# Recognition of a YbaK/EbsC Family Protein by a Minibinder

This site on a Companilactobacillus YbaK/EbsC family protein posed a problem of mixed chemistry: leucines, aromatic rings and helical glycines had to be covered while nearby charged groups remained paired or solvated.

Target sequence: MGDISEVNPYCTPVKNLLLFDKKREFYYLVLEPANVKLDFKKLAEQMNTSRSSLGFASDEQLASLLDTETGFVSPLILKSDLELKVLVNPDLLSELQLGFHAGSNTETAVINSWDLGLFLGKIGYYPILLKI

Starting 74-residue binder: MKYTLEELMSLVEKVIYAIKRNAKNEPESEFLYEWGLEAIERFAKKNGFSPEEIEILKDYFIEEAKKYGIKIYQ

Co-folded model of the target and the binder:
């Protein structure tokens, strides 16, 4: 029972993907609607990098960068001054209720898209809006 | 229709005021401006507002930004 929509059927579940570009040695945190598949080829084109250099961050990278585990990645645990870029699917910006896992599969943090932008800006992350 | 144009214009006012209160510098102000404008437009489209109404909202967003001295890079 890890499906946010089962806990709060009125929120939009957000998929949080930590990616690593091994050519540039740089991290991306991608936020998108849970029902959307990430198009790695399109992302690579927009970031002017190669598809083969992009992949999911390893469990070791998650622990090292975010001090967290797979399944608990979210923008809400970000600290300032991390070397990463946040990428946001702009389809999320139409939503008043975005759902994130809050440390268990039965707890959901819900915030509107505006408050997400305020939070990220406040801690120094200026997300790029990309439709991917 | 769940929302009126007047309600969205009021939301624009709240967003612009929040940018003024929260932005620490021009890069953050520019980010929040772009984020807010995109959010208003997409929210209006999702809720069935006409292209004319969306243009009114975008124009109002720009007017309110100018009122508070928020720098616009378009």
């Amino acid at each position: 029972m890890g499906d946010i929509s089962e806990v709060n059927p009125y929120c939009t579940p957000v998929k949080n993907l930590l990616l690593f570009d091994k050519k540039r040695e740089f991290y991306y945190l991608v936020l998108e609607p849970a029902n959307v598949k990430l198009d790695f080829k399109k992302l690579a084109e927009q970031m002017n990098t190669s598809r083969s250099s992009l992949g999911f961050a390893s469990d070791e990278q998650l622990a090292s960068l975010l001090d967290t585990e797979t399944g608990f990645v979210s923008p809400l645990i970000l600290k300032s001054d991390l070397e990463l870029k946040v990428l946001v699917n702009p389809d999320l910006l139409s939503e008043l209720q975005l759902g994130f896992h809050a440390g268990s599969n039965t707890e959901t943090a819900v915030i509107n898209s505006w408050d997400l932008g305020l939070f990220l800006g406040k801690i120094g992350y200026y997300p790029i809006l990309l439709k991917i | 229709m769940k929302y009126t144009l007047e309600e969205l214009m009021s939301l624009v006012e709240k967003v612009i005021y929040a940018i003024k209160r929260n932005a620490k510098n021009e890069p953050e102000s520019e980010f929040l401006y772009e984020w807010g404008l995109e959010a208003i437009e997409r929210f209006a489209k999702k809720n069935g507002f006409s292209p004319e109404e969306i243009e009114i909202l975008k124009d109002y967003f720009i007017e309110e930004a100018k009122k508070y001295g928020i720098k616009i890079y378009q």

The binder's first helix lay against target Trp114 and Leu118, while its second ran from target Tyr126 past Leu93 to Glu95. All structures and outcomes here were computed, not measured, and real binding may differ.

## K46R

The K46R substitution was predicted to diminish binding. In the binder's second helix, Lys46 had touched target Ser94 and formed a salt bridge with Glu95. Arginine preserved the charge, but the mutant could not be placed reliably, leaving the cause unclear.

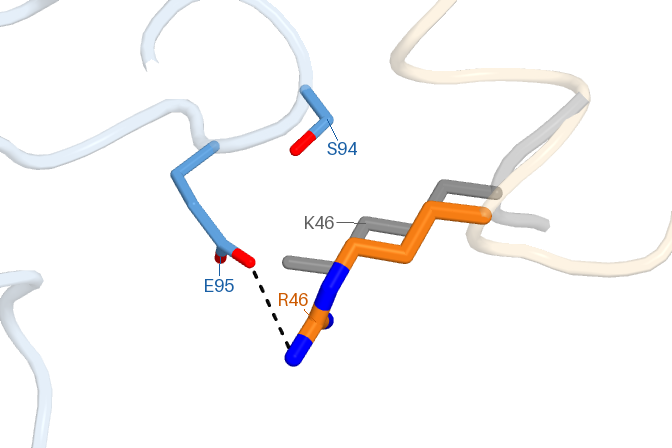
K46R beside target Ser94 and Glu95, with the old side chain gray, the new one orange and target residues blue. In every panel, a dashed line is a polar contact in that particular model; the text follows the consensus of the predictions, so the two can differ.

## E38Y

E38Y was computed to be unfavorable. Binder Glu38, in the second helix, had rested against target Leu93 and Leu129. No dependable complex emerged with tyrosine, whose ring may have been difficult to accommodate.

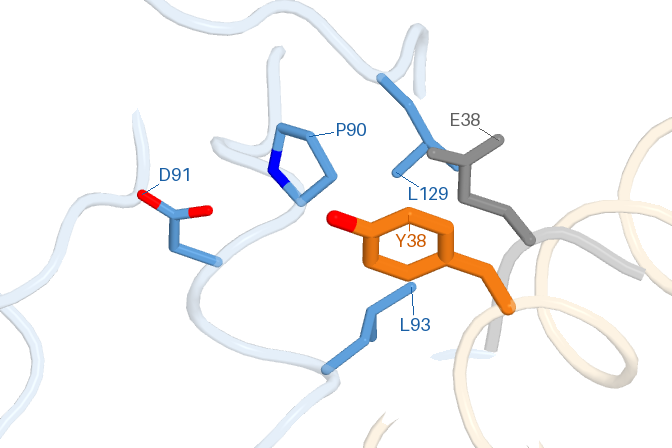
E38Y with target Pro90, Asp91, Leu93 and Leu129.

## W35M and A39N

Together, W35M and A39N were expected to reduce affinity. Binder Trp35 had nestled among target residues including Val88, Leu93, Trp114 and Pro127, hydrogen-bonding to the Ser113 backbone. One turn along, binder Ala39 had touched target Leu93. The mutant's placement was uncertain, and either the lost ring or the added polarity could have been responsible.

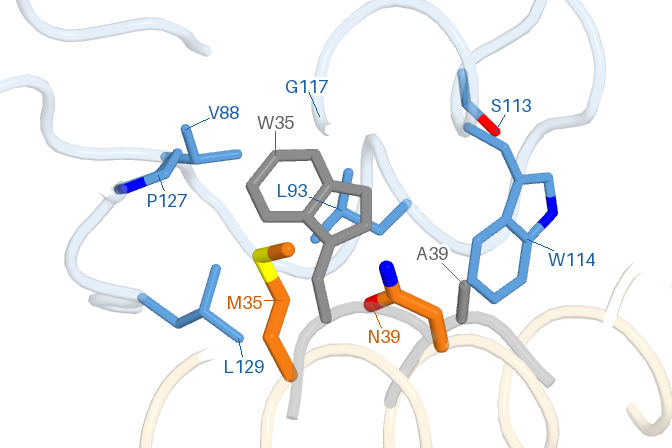
W35M and A39N with target Val88, Leu93, Ser113 and Trp114.

## W35I and F43V

Pairing W35I with F43V was predicted to diminish binding greatly. This removed both the binder's central indole and its Phe43 ring, which had covered target Ser94 and Leu96. No reliable arrangement was found, and the two effects could not be separated.

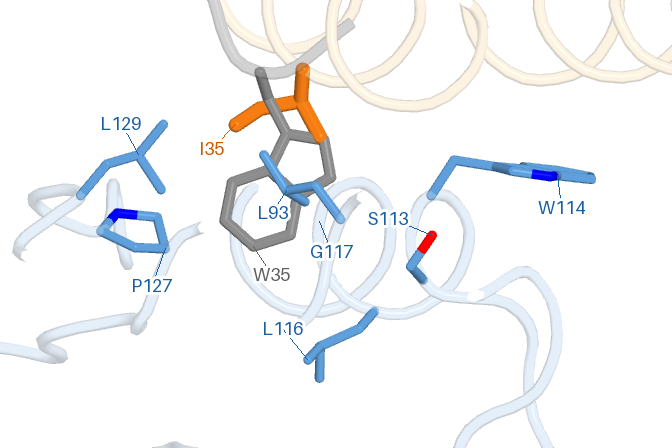
W35I with target Leu93, Ser113, Trp114 and Pro127.

## Y3F

Y3F was expected to reduce affinity. Binder Tyr3, in the N-terminal loop, had touched target Leu96. That contact did not explain why deleting a hydroxyl left the binding mode uncertain.

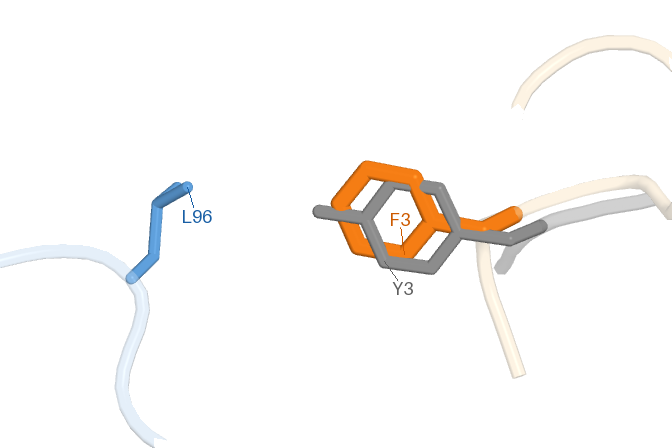
Y3F with target Leu96.

## W35I

Alone, W35I was computed to be strongly unfavorable, so a large penalty did not require F43V. The complex was poorly defined. Isoleucine probably could not fill the indole's space, and its side chain could not hydrogen-bond to the target Ser113 backbone.

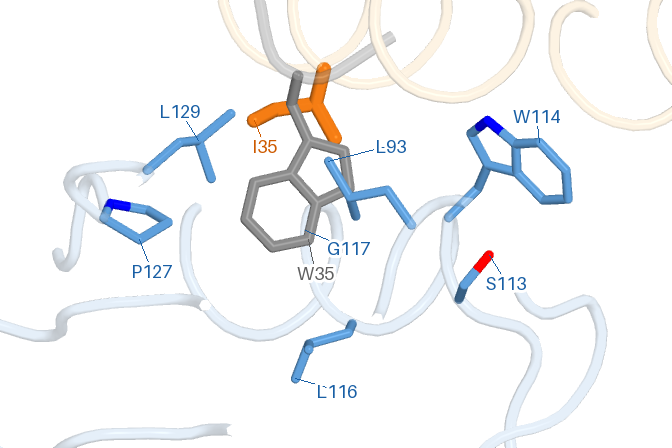
W35I amid target Ser113, Trp114, Gly117 and Leu129.

## V15Y

V15Y was predicted to boost binding, and this mutant replaced the starting sequence as the working design. In the first helix, binder Val15 had touched only target Trp114; tyrosine also reached Leu118, plausibly burying more nonpolar surface. Binder Leu11 and Ala39 gained contact with target Trp114, while binder Ile19 and Leu32 lost it.

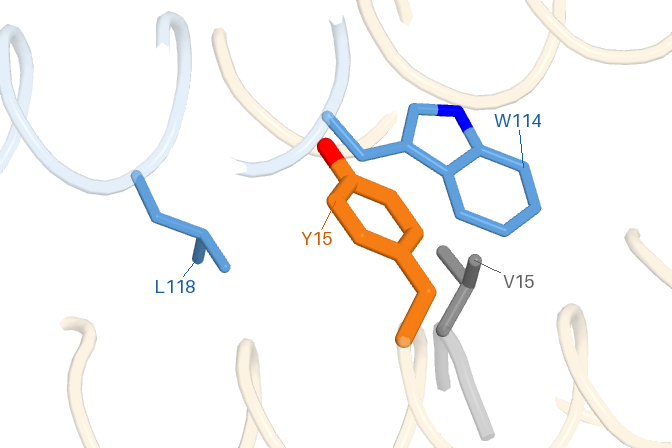
V15Y with target Trp114 and Leu118.

## Y3R, E38D and R42T

Relative to the working design, Y3R, E38D and R42T were expected to reduce affinity sharply. Binder Arg42 had formed a salt bridge with target Asp91, and all three replaced residues had touched target leucines. Without a trustworthy model of the mutant complex, no single substitution could be blamed.

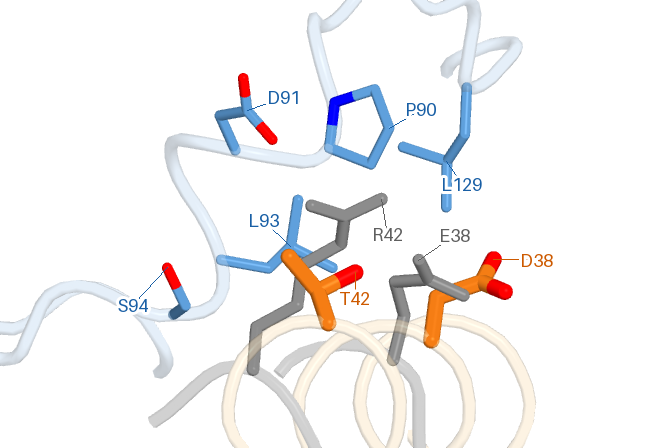
R42T and E38D with target Pro90, Asp91, Leu93 and Leu129.

## F31L

F31L was computed to be unfavorable. From the second helix, binder Phe31 had covered target Gly117, Gly121, Tyr126 and Pro127; leucine retained only Tyr126. Glycines expose backbone on which a flat ring can lie, and a new hydrogen bond from binder Glu28 to target Tyr126 apparently did not compensate for losing that fit.

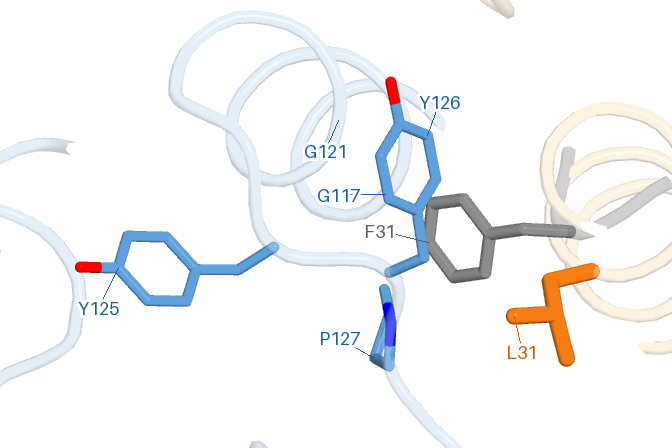
F31L with target Gly117, Gly121, Tyr126 and Pro127.

## E38P

E38P was predicted to diminish binding severely. Glutamate had met target Leu93 and Leu129, whereas the mutant had no well-defined position. Proline lacks a backbone amide hydrogen and probably disrupted the second helix.

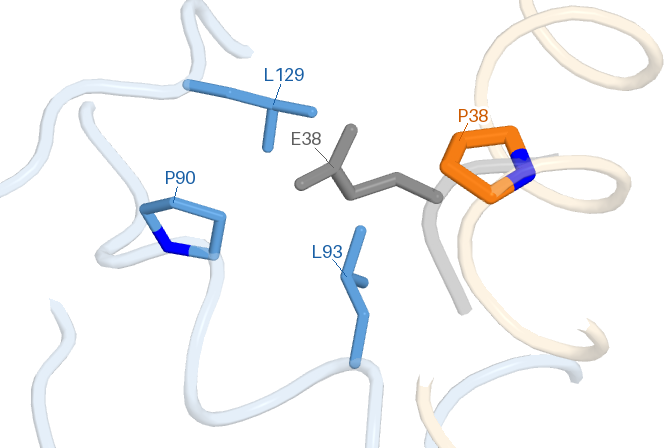
E38P with target Pro90, Leu93 and Leu129.

## A18E and P27E

The combination of A18E and P27E was expected to enhance affinity, and both entered the working design. Binder position 18 still touched target Leu118, and binder position 27 still touched target Tyr126. The contacts therefore did not explain the gain.

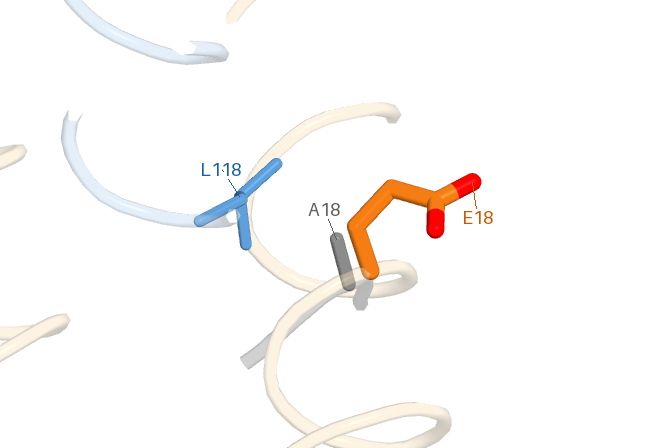
A18E with target Leu118.

## A39I

A39I was computed to be favorable and was carried forward. Isoleucine kept alanine's contacts with target Leu93 and Trp114 and added Ser113, while binder Trp35 gained contact with target Trp114. The larger nonpolar side chain probably filled spare room in the core.

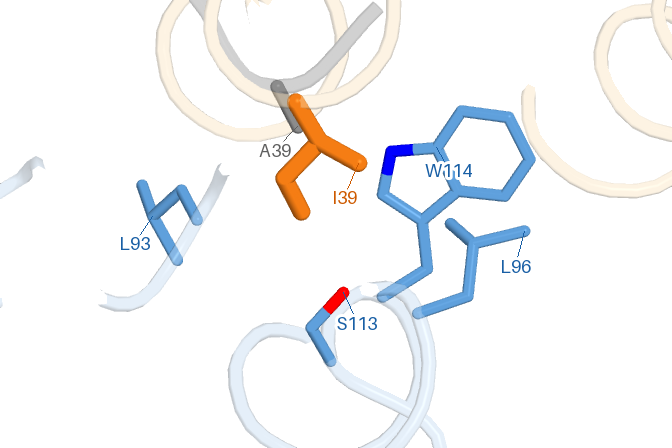
A39I with target Leu93, Leu96, Ser113 and Trp114.

## N22E, E28L and Y33H

Introduced together, N22E, E28L and Y33H were predicted to boost binding, and all joined the working design. Binder Asn22 had by then lacked a stable contact, whereas glutamate touched target Leu118 and formed a salt bridge with Lys122. Binder Leu28 also reached that lysine while retaining target Gly121 and Tyr126. Binder position 33 made no persistent contact in either form.

Among other shifts, binder Glu18 gained a hydrogen bond to target Trp114. Charge pairing and packing around the lysine offered a plausible explanation, although no substitution was tested alone.

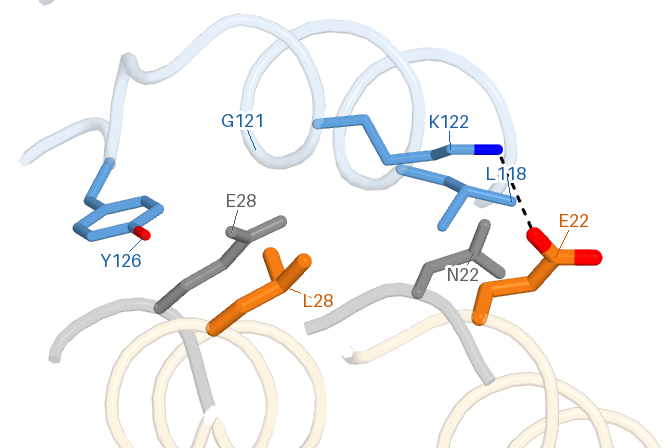
E28L and N22E with target Leu118, Gly121, Lys122 and Tyr126.

## F31Y, E38D and I39E

The mutant carrying F31Y, E38D and I39E was expected to reduce affinity. Binder Tyr31 hydrogen-bonded to the target Gly117 backbone, and binder Glu39 to target Ser113 and the Trp114 backbone, but the shorter binder Asp38 lost target Pro90. The cost of stripping water from a carboxylate at position 39 may have outweighed the new bonds.

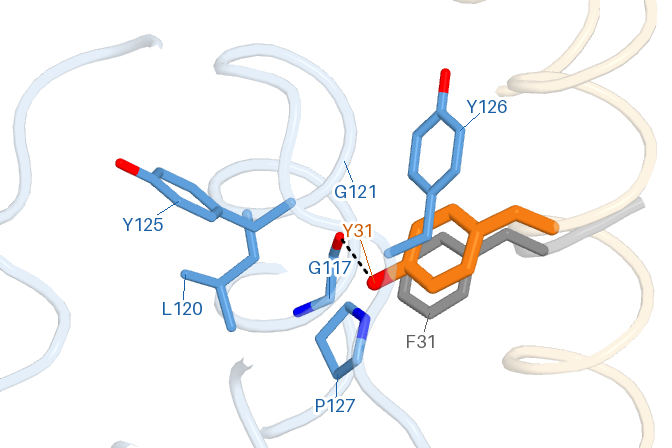
F31Y with target Gly117, Gly121, Tyr126 and Pro127.

## R42A

R42A was predicted to leave binding essentially unchanged and was not adopted. Alanine still touched target Leu93 and Ser94, but lost the Asp91 salt bridge and the packing and backbone hydrogen bond at Pro90. Competition from water may have made those polar interactions worth little.

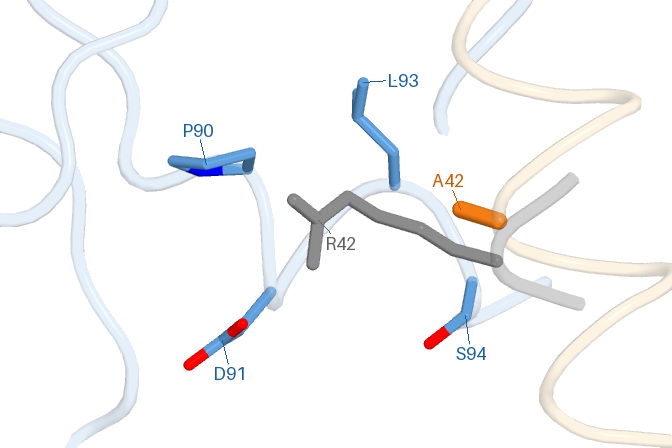
R42A with target Pro90, Asp91, Leu93 and Ser94.

## F31W and L32V

F31W with L32V was computed to be highly unfavorable. Binder Trp31 kept target Tyr126 and Pro127 but exchanged packing against Gly117 for a hydrogen bond to its backbone. Binder Val32 retained target Leu118 and lost Trp114. An oversized ring, a shortened neighbor or valine's weaker helix preference could each have contributed.

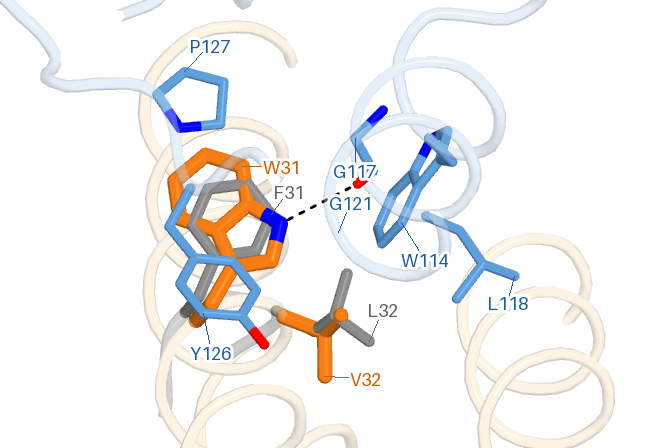
F31W and L32V with target Trp114, Gly117, Leu118 and Tyr126.

## The resulting design and the site's preferences

The best design combined V15Y, A18E, N22E, P27E, E28L, Y33H and A39I, which together were predicted to boost binding greatly over the start.

Final sequence: MKYTLEELMSLVEKYIYEIKREAKNEELSEFLHEWGLEIIERFAKKNGFSPEEIEILKDYFIEEAKKYGIKIYQ

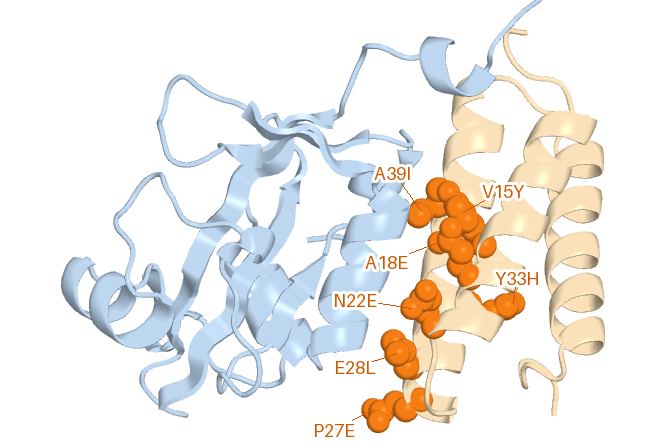
The final complex, with the target pale blue, the binder pale orange and substituted side chains as orange spheres.

The predictions favored a binder with a fitted nonpolar core: Trp35 reaching the target Ser113 backbone, Phe31 over target Gly117, and Tyr15 and Ile39 against target Trp114. At the rim, they favored keeping binder Tyr3, Glu38 and Lys46, while Arg42 was dispensable. Support for the binder's acidic Glu18, Glu22 and Glu27 and nonpolar Leu28, Leu32 and Phe43 came only from combined substitutions.

They disfavored smaller aliphatic side chains at binder positions 31 and 35, tyrosine or proline at 38 and, less certainly, polar groups at 39. New hydrogen bonds in the core were not enough on their own to improve predicted binding.